Side-chain swaps in a nanobody against a PadR domain

The target was the N-terminal domain-containing PadR transcription regulator from a Planctomycetota bacterium: MNLQPLVLALLEGGPLYGYLIAQRARKKAGLKWEEGTLYPLLHKMERGGLVRSEWREAPGERRRKYYALTRSGHAALAGARTDWREQVKAVSRILLGGRHADAR

The starting binder was a nanobody: QVQLQESGGGSVQAGGSLRLSCVASGSISRIRATDWYRQAPGKQRELVAGIDSDGRKMYGDFVKGRFTISRDNAKNTVYLQMDSLKPEDTAVYYCAAIVLGRFYLLNDYWGHGTQVTVSS

A model of the two together, with the target as the first chain:
Amino acid sequence: MNLQPLVLALLEGGPLYGYLIAQRARKKAGLKWEEGTLYPLLHKMERGGLVRSEWREAPGERRRKYYALTRSGHAALAGARTDWREQVKAVSRILLGGRHADAR
Amino acid sequence: QVQLQESGGGSVQAGGSLRLSCVASGSISRIRATDWYRQAPGKQRELVAGIDSDGRKMYGDFVKGRFTISRDNAKNTVYLQMDSLKPEDTAVYYCAAIVLGRFYLLNDYWGHGTQVTVSS
């Protein structure tokens, strides 16, 4: 299961640190992402140029590593959405419309 | 889509040096990072060194200081210079690449590996 598109989508609205990425995945879709899964993926995505990270510190707050989409990350998200729409369309033609009613 | 070929392995005595080469071919403009891993018999594969498209380098905790990763873009080759070799460096060394694939998602490609043997 490729989680890259989901991480990209969660970052579309702006930079987030890893805990918030995981929290939003759970809140939006009930997905439970362990640190041992999410952080290696974020590292790979940064090395691949889809995200970049920056340490940020608010006054009185712990230092946290924020991740943001790069230009390539935005392109990857757009491509992933296109691919998903085509898959859903193709599968739905067979799974939901397989009676041949619209092919006649 | 990307092929990786390692070379430069062989046998050396402890304290010696080797330089490994990883030559990339195919869709090389899509490579985002190139890494060296190693695997000794009975052990898990572990990161040795990596270099990304911006030239940033990283090293595994066990080999930092003795090995140097570098890249020659004209030859599509990533090198691992291994100095002060020890018997515990004996392993098969693999080149791996993080490649921007179809739909702009990242895929991993692996070479076949090259044997490094360090005798005491």
């Amino acid at each position: 299961m490729n989680l890259q598109p989901l991480v990209l989508a969660l970052l579309e609205g702006g930079p987030l640190y890893g805990y918030l990425i995981a929290q939003r995945a759970r809140k939006k879709a009930g997905l439970k992402w362990e640190e041992g899964t999410l952080y290696p993926l974020l590292h790979k995505m940064e090395r691949g140029g889809l995200v970049r990270s920056e340490w940020r510190e608010a006054p009185g707050e712990r230092r946290r590593k924020y991740y943001a989409l790069t230009r390539s990350g935005h392109a990857a998200l757009a491509g992933a959405r296109t691919d998903w729409r085509e898959q859903v369309k193709a599968v739905s033609r067979i799974l939901l419309g397989g009676r041949h009613a619209d092919a006649r | 889509q990307v092929q990786l070929q390692e070379s430069g392995g062989g046998s050396v005595q402890a304290g010696g040096s080797l330089r490994l080469s990883c030559v990339a071919s195919g869709s090389i403009s899509r490579i985002r990072a190139t890494d060296w891993y190693r695997q000794a018999p009975g052990k898990q594969r572990e990161l040795v060194a990596g270099i990304d498209s911006d030239g940033r380098k990283m090293y595994g905790d066990f080999v930092k200081g003795r090995f140097t990763i570098s890249r020659d873009n004209a030859k599509n080759t990533v090198y691992l210079q291994m100095d002060s070799l020890k018997p515990e460096d004996t392993a098969v060394y693999y080149c791996a690449a993080i490649v921007l694939g179809r739909f702009y998602l990242l895929n991993d490609y692996w070479g076949h590996g090259t044997q490094v043997t360090v005798s005491s």

The site was largely helical. The binder's CDR3 lay across target Gln4, Pro5, Lys44, Gly48 and Leu50 and reached a stretch from Ala75 to Asp83, while CDR1 and CDR2 met target His43, Arg47 and Gly48. Binder Asp35 formed a salt bridge with target Arg47, and binder Asp108 formed another with target Lys44.

Residues are numbered sequentially along each chain, not by an antibody scheme, and every swap was in the binder. All structures and binding effects here were computed, and none was measured.

(1) Met58Tyr/Ile98Asp ranked far lower than the starting design. Met58 in CDR2 had rested against target His43 and Arg47, and Ile98 in CDR3 against Lys44 and Arg47. The mutant could not be placed reliably on the target. Aspartate might seem a natural partner for two basic residues, but their long stems also offer a nonpolar surface, which isoleucine suits. Either swap could have been responsible.

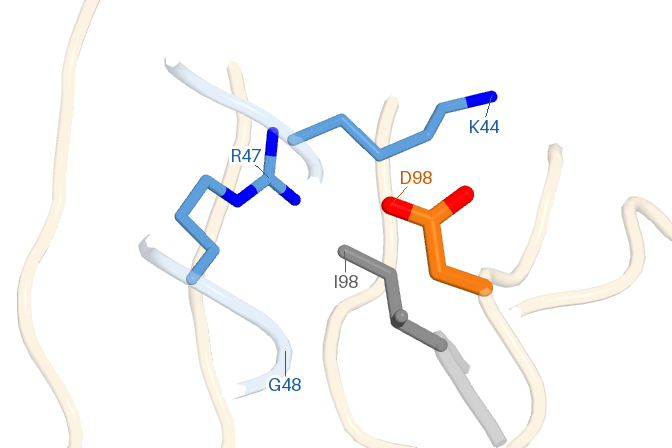
Ile98Asp near target Lys44, Arg47 and Gly48, with the old side chain gray, the new one orange and target residues blue, as in all close-ups. These views use one predicted model apiece and draw its polar contacts as dashes; only those that persist from model to model count as bonds in the text.

(2) Met58Gln/Tyr104Ser was predicted to bind more tightly and became the running best. Gln58 kept the contact with target Arg47 and hydrogen-bonded to His43, using an amide that methionine lacks. In CDR3, Tyr104 had covered target Ala75 and Ala76, whereas serine met only Ala76. The hydrogen bond was a plausible source of the gain, though the two swaps were not separated.

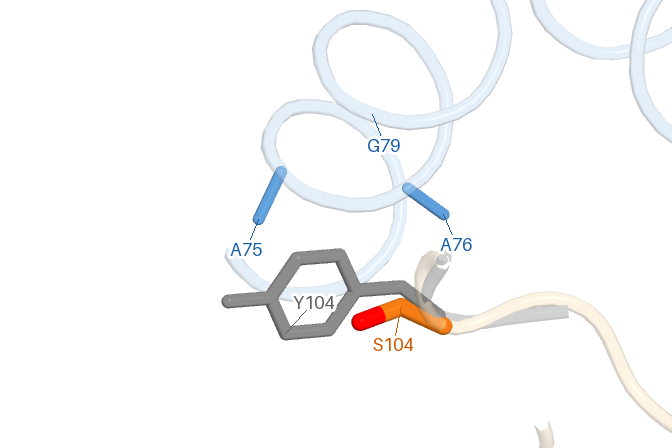
Tyr104Ser beside target Ala75, Ala76 and Gly79.

(3) Arg32Tyr/Gln58Tyr was far inferior by the score. Arg32 in CDR1 had lain against target Gly48, and Gln58 had held His43, but with two tyrosines no dependable complex emerged. Both mutants carrying Tyr58 had now fared badly, which cast suspicion on a ring there, although each included a second swap.

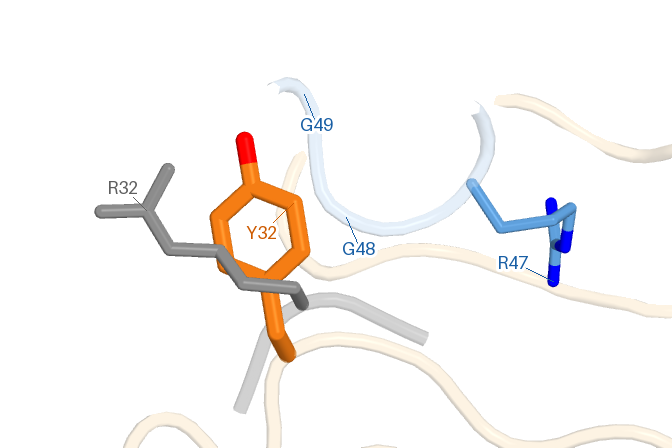
Arg32Tyr beside target Arg47, Gly48 and Gly49.

(4) Ser104Asp was expected to enhance affinity and was carried forward. Serine had sat against target Ala76, while aspartate only grazed Ala76 and Leu50. Nearby, binder Arg102 gained a salt bridge with target Asp83. The benefit therefore seemed indirect, perhaps coming from the way the loop settled.

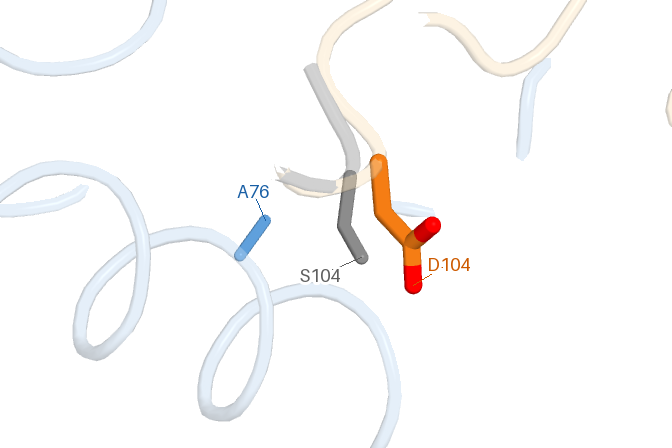
Ser104Asp beside target Ala76.

(5) Phe103Leu ranked about level with the running best and was not kept. The CDR3 phenylalanine had touched target Gly79 and Asp83, and leucine retained only Asp83. Binder Leu106 also lost its side-chain contact with target Gln4. Apparently neither the ring nor these contacts contributed much.

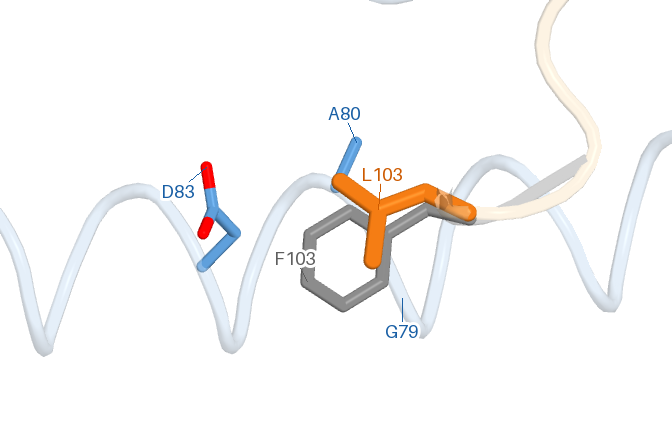
Phe103Leu near target Gly79, Ala80 and Asp83.

(6) Asp52Ser/Phe103Trp was predicted to bind more weakly. Position 52 in CDR2 only brushed target Arg47, before and after. Tryptophan added target Thr82 to the contacts with Gly79 and Asp83, but binder Leu105 lost touch with Gln4, and Leu106 with Met45. The larger ring may have tugged the loop away from those residues, or removing a negative charge near Arg47 may have carried a cost.

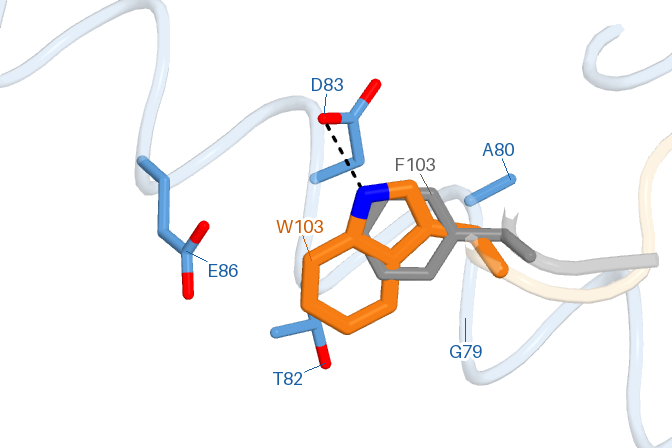
Phe103Trp among target Gly79, Ala80, Thr82, Asp83 and Glu86.

(7) Leu100Ile/Leu106Val ranked lower. In CDR3, Ile100 sat more closely against target Gly48 than leucine had. Val106 kept the backbone hydrogen bond to target Gln4 and the contacts with Lys44, Gly48 and Leu50, but no longer nestled against Gln4 or Met45. Binder Tyr37 replaced Gln58 as the hydrogen-bond partner of His43, and binder Ile98 lost contact with Lys44 as Asp108 moved against it. Valine, one carbon shorter than leucine, may have underfilled its place.

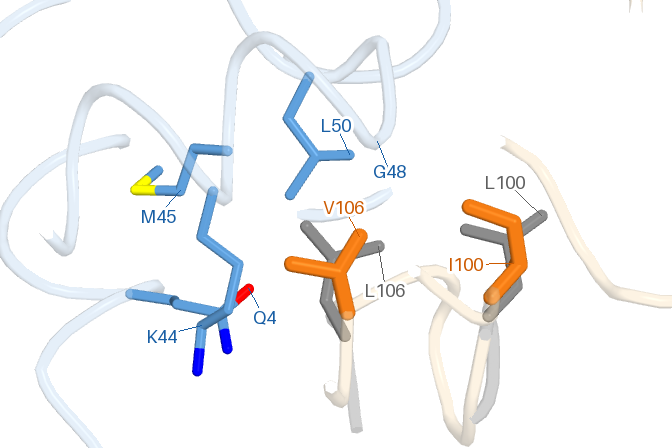
Leu106Val and Leu100Ile with target Gln4, Lys44, Met45, Gly48 and Leu50.

(8) Lys57Ile/Asp104Gly was superior by the score and became the running best. Position 57 in CDR2 had no lasting contact with the target as either residue, and Gly104 skimmed Leu50 and Ala76 much as aspartate had. The bridge from binder Arg102 to target Asp83 disappeared, as did the contacts of Phe103 with Gly79 and Asp83. The contacts did not explain the gain, but they suggested that a hold on this end of the site was dispensable.

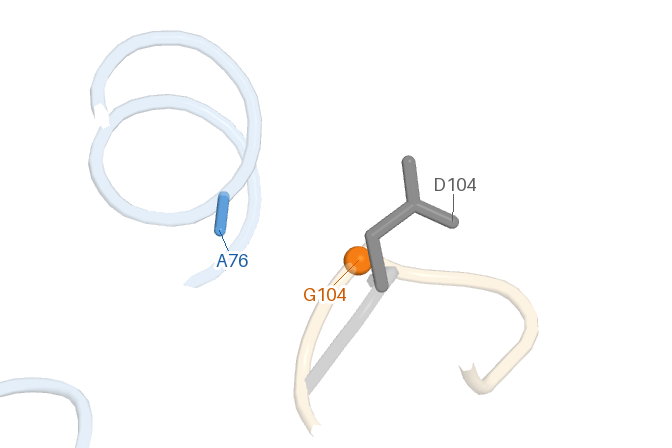
Asp104Gly beside target Ala76.

(9) Ile98Met/Gly104Tyr was expected to reduce affinity. Methionine met target Lys44 and Arg47 just as isoleucine had. Tyrosine, however, now lay against target Asn2, Gln4 and Pro5, and the binder sat differently. Leu105 lost Gln4 and Pro5, and Gln58 lost its bond to His43, while Phe103 picked up Gly79, Ala80 and Asp83. The ring may have displaced Leu105, although a cost from methionine could not be excluded.

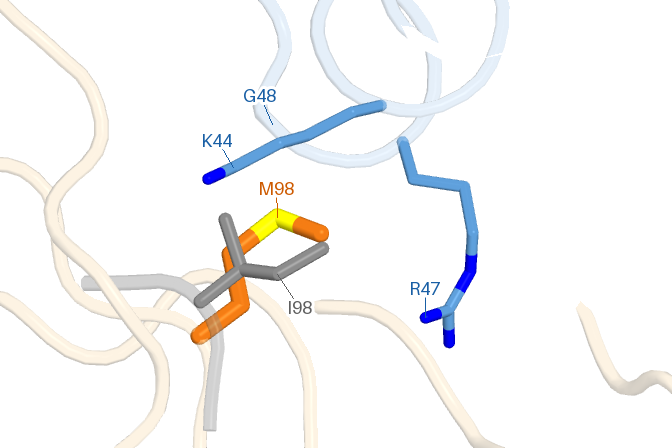
Ile98Met near target Lys44, Arg47 and Gly48.

(10) Gly50Asp/Leu105Gln ranked far below the running best. Gly50 in CDR2 had hardly reached target Arg47, and aspartate formed a salt bridge with it. In CDR3, Leu105 had covered target Gln4 and Pro5, whereas glutamine kept only a faint contact with Gln4. The binder moved, gaining hydrogen bonds from Arg32 to the backbone of target Gly48 and from the Leu106 backbone to Lys44, but losing the one between Gln58 and His43. The new polar contacts evidently did not make up for what was disturbed, possibly including the nonpolar cover over Pro5.

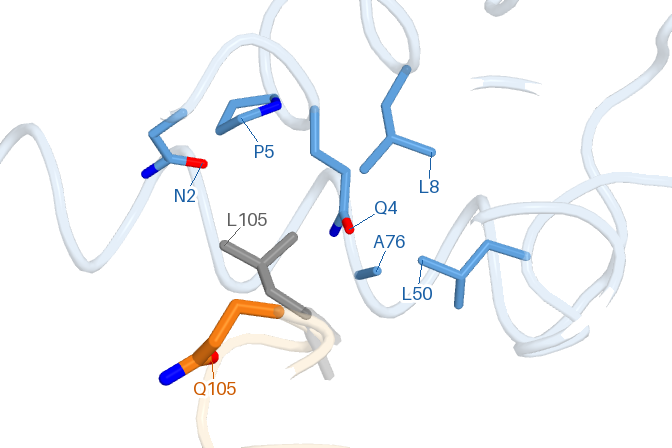
Leu105Gln among target Asn2, Gln4, Pro5, Leu8, Leu50 and Ala76.

(11) Arg32Thr/Leu106Tyr was predicted to bind much more weakly. Arg32 had leaned on target Gly48, and Leu106 had fitted among Lys44, Met45, Gly48 and Leu50 while its backbone bonded to Gln4. The mutant had no trustworthy placement, so its contacts could not be read, and this pair alone could not show which swap mattered.

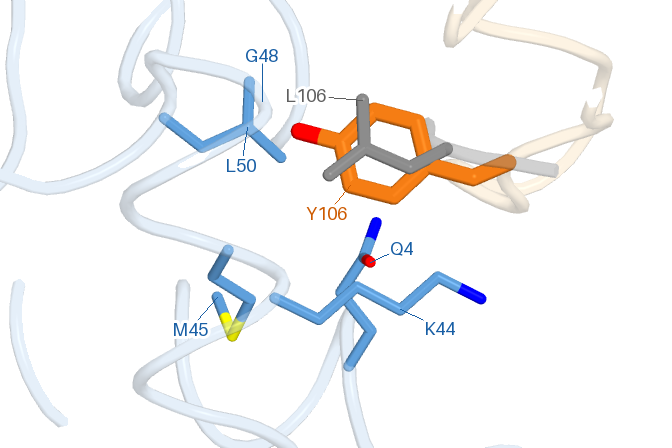
Leu106Tyr among target Gln4, Lys44, Met45, Gly48 and Leu50.

(12) Leu100Ile left predicted affinity essentially unchanged and was not adopted. Leucine had only grazed target Leu50, and isoleucine made no persistent contact. This tolerance suggested that valine at 106 had been the costly swap in mutant 7, though the running best had changed in between.

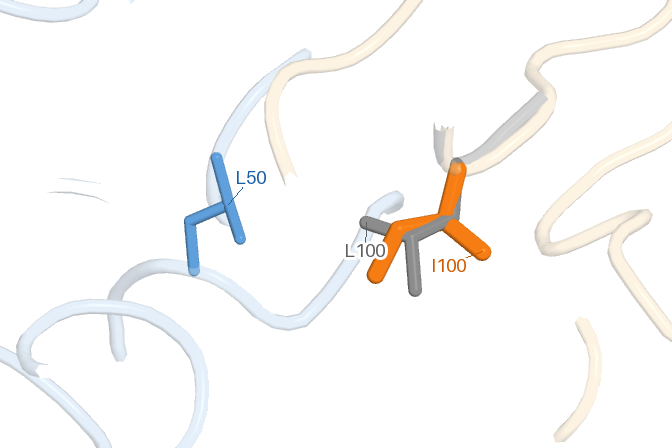
Leu100Ile near target Leu50.

(13) Gly50Asp/Leu106Tyr ranked far lower. The glycine at the edge of target Arg47 and the leucine next to Met45 and Leu50 were both replaced by larger residues, and no convincing complex was found. Each swap had already appeared in a poor mutant, so either or both might have done the damage.

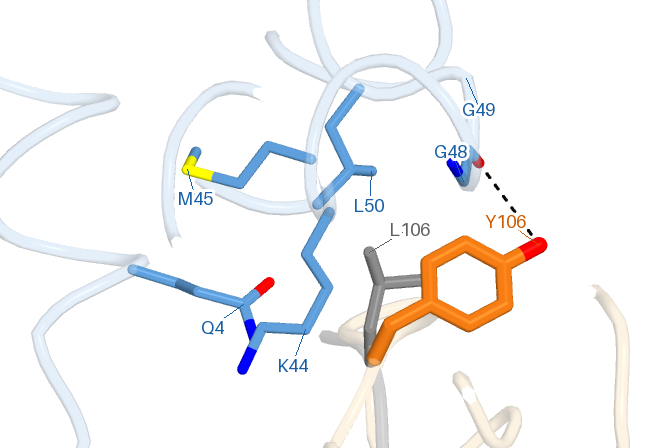
Leu106Tyr with target Gln4, Lys44, Met45, Gly48, Gly49 and Leu50.

(14) Gln58Trp was expected to reduce affinity sharply. Tryptophan lay against target Arg47 but gave up glutamine's hydrogen bond to His43. Binder Arg56 also came close to target Arg52, bringing two positive charges together, and a renewed contact between Phe103 and target Asp83 did not compensate. Together with the two Tyr58 mutants, this single swap suggested that the position suited a slim, flexible side chain better than an aromatic one.

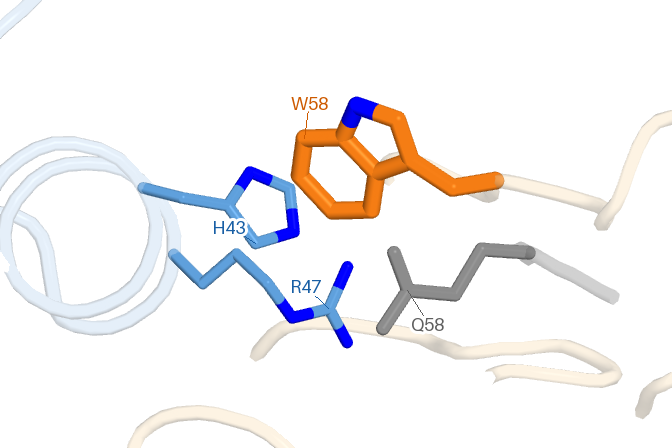
Gln58Trp beside target His43 and Arg47.

(15) Leu106Tyr, on its own, was far inferior by the score. Leucine had occupied the space bounded by target Lys44, Met45, Gly48 and Leu50, and with tyrosine the binder could not be positioned with any certainty. The ring was probably too large and rigid to fit while the backbone stayed bonded to Gln4. This swap was sufficient to account for mutants 11 and 13, leaving the effects of their other swaps unresolved.

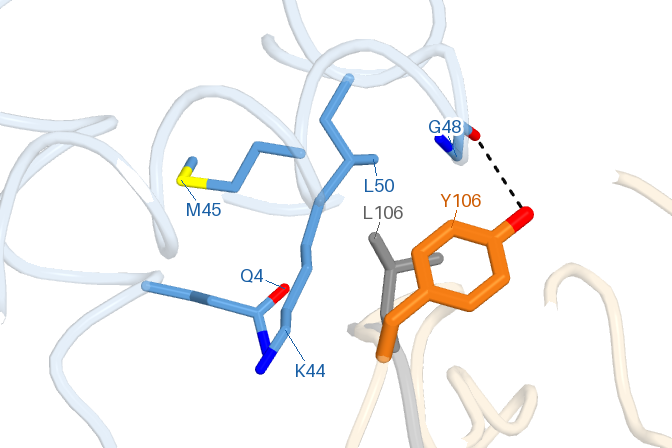
Leu106Tyr surrounded by target Gln4, Lys44, Met45, Gly48 and Leu50.

(16) Asp35Glu/Ile51Tyr was predicted to bind far more weakly. The longer glutamate in CDR1 preserved the salt bridge with target Arg47 and also lay against it, while Tyr51 in CDR2 lost isoleucine's slight contact with that arginine. Binder Ser53 gained a backbone-to-backbone hydrogen bond with Arg47 and a contact with Gly48, and Phe103 met Gly79, but Gln58 let go of His43. Either swap may have rearranged CDR2, and keeping the charge pair was not enough.

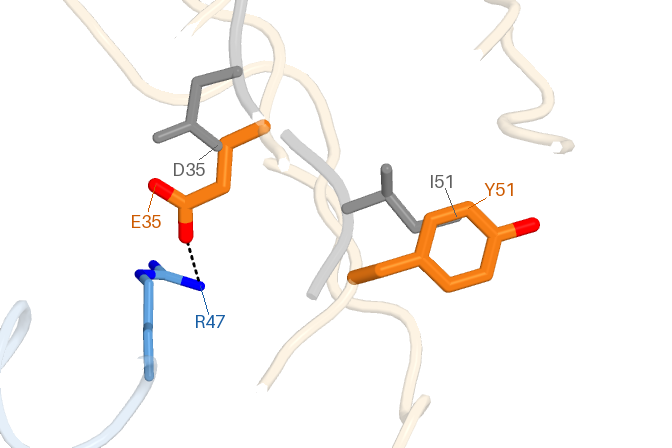
Asp35Glu and Ile51Tyr with target Arg47.

(17) Leu106His/Asp108Gln ranked much lower. Histidine put a polar ring where leucine had met target Met45 and Leu50, and glutamine removed the CDR3 charge that had paired with Lys44. No reliable arrangement of the two proteins remained. Both losses were chemically plausible causes, and their shares were unknown.

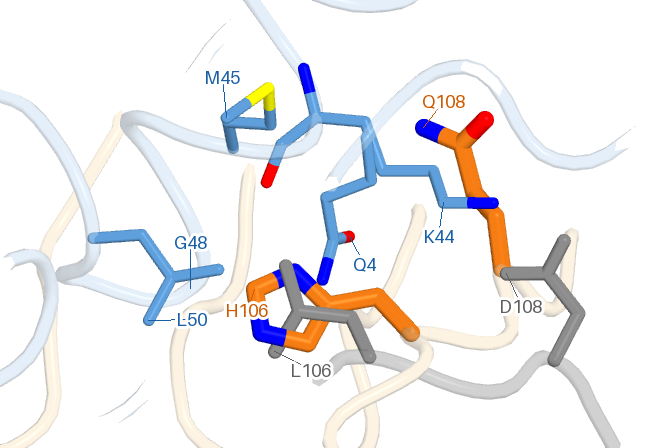
Leu106His and Asp108Gln with target Gln4, Lys44, Met45, Gly48 and Leu50.

The best design overall was mutant 8, which differed from the start by Lys57Ile/Met58Gln/Tyr104Gly. It ranked far higher than the starting design, and its interface was predicted with confidence.

Its sequence was: QVQLQESGGGSVQAGGSLRLSCVASGSISRIRATDWYRQAPGKQRELVAGIDSDGRIQYGDFVKGRFTISRDNAKNTVYLQMDSLKPEDTAVYYCAAIVLGRFGLLNDYWGHGTQVTVSS

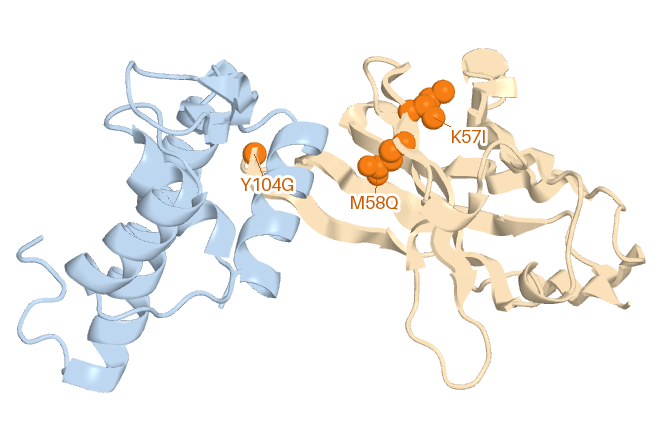
The whole final complex, with the target pale blue, the binder pale orange and the side chains that differ from the start as orange spheres.

For this target, the predictions favored a compact hold on Gln4, Pro5 and the stretch from His43 to Leu50. The clearest preference was for leucine at binder position 106, seated among target Lys44, Met45, Gly48 and Leu50, with its backbone bonded to Gln4. They also favored a slim hydrogen-bonding glutamine at 58, facing target His43.

The best design retained nonpolar Leu105 over target Gln4 and Pro5, Ile98 against Lys44 and Arg47, and Arg32 against Gly48. Binder Asp35 and Asp108 answered the positive charges of Arg47 and Lys44. These five positions were changed only in pairs of swaps, so their individual importance was less certain. Position 104 did well with serine, aspartate or glycine, and positions 100 and 103 each tolerated a modest nonpolar substitution.

The predictions argued against aromatic rings at 58 and 106 and, more tentatively, against tyrosine at 104 or a shorter side chain at 106. Extra contacts around target Asp83 or Arg47 were no reliable guide to a higher rank, and they did not rescue any mutant that loosened the hold on His43, Gln4 or Pro5.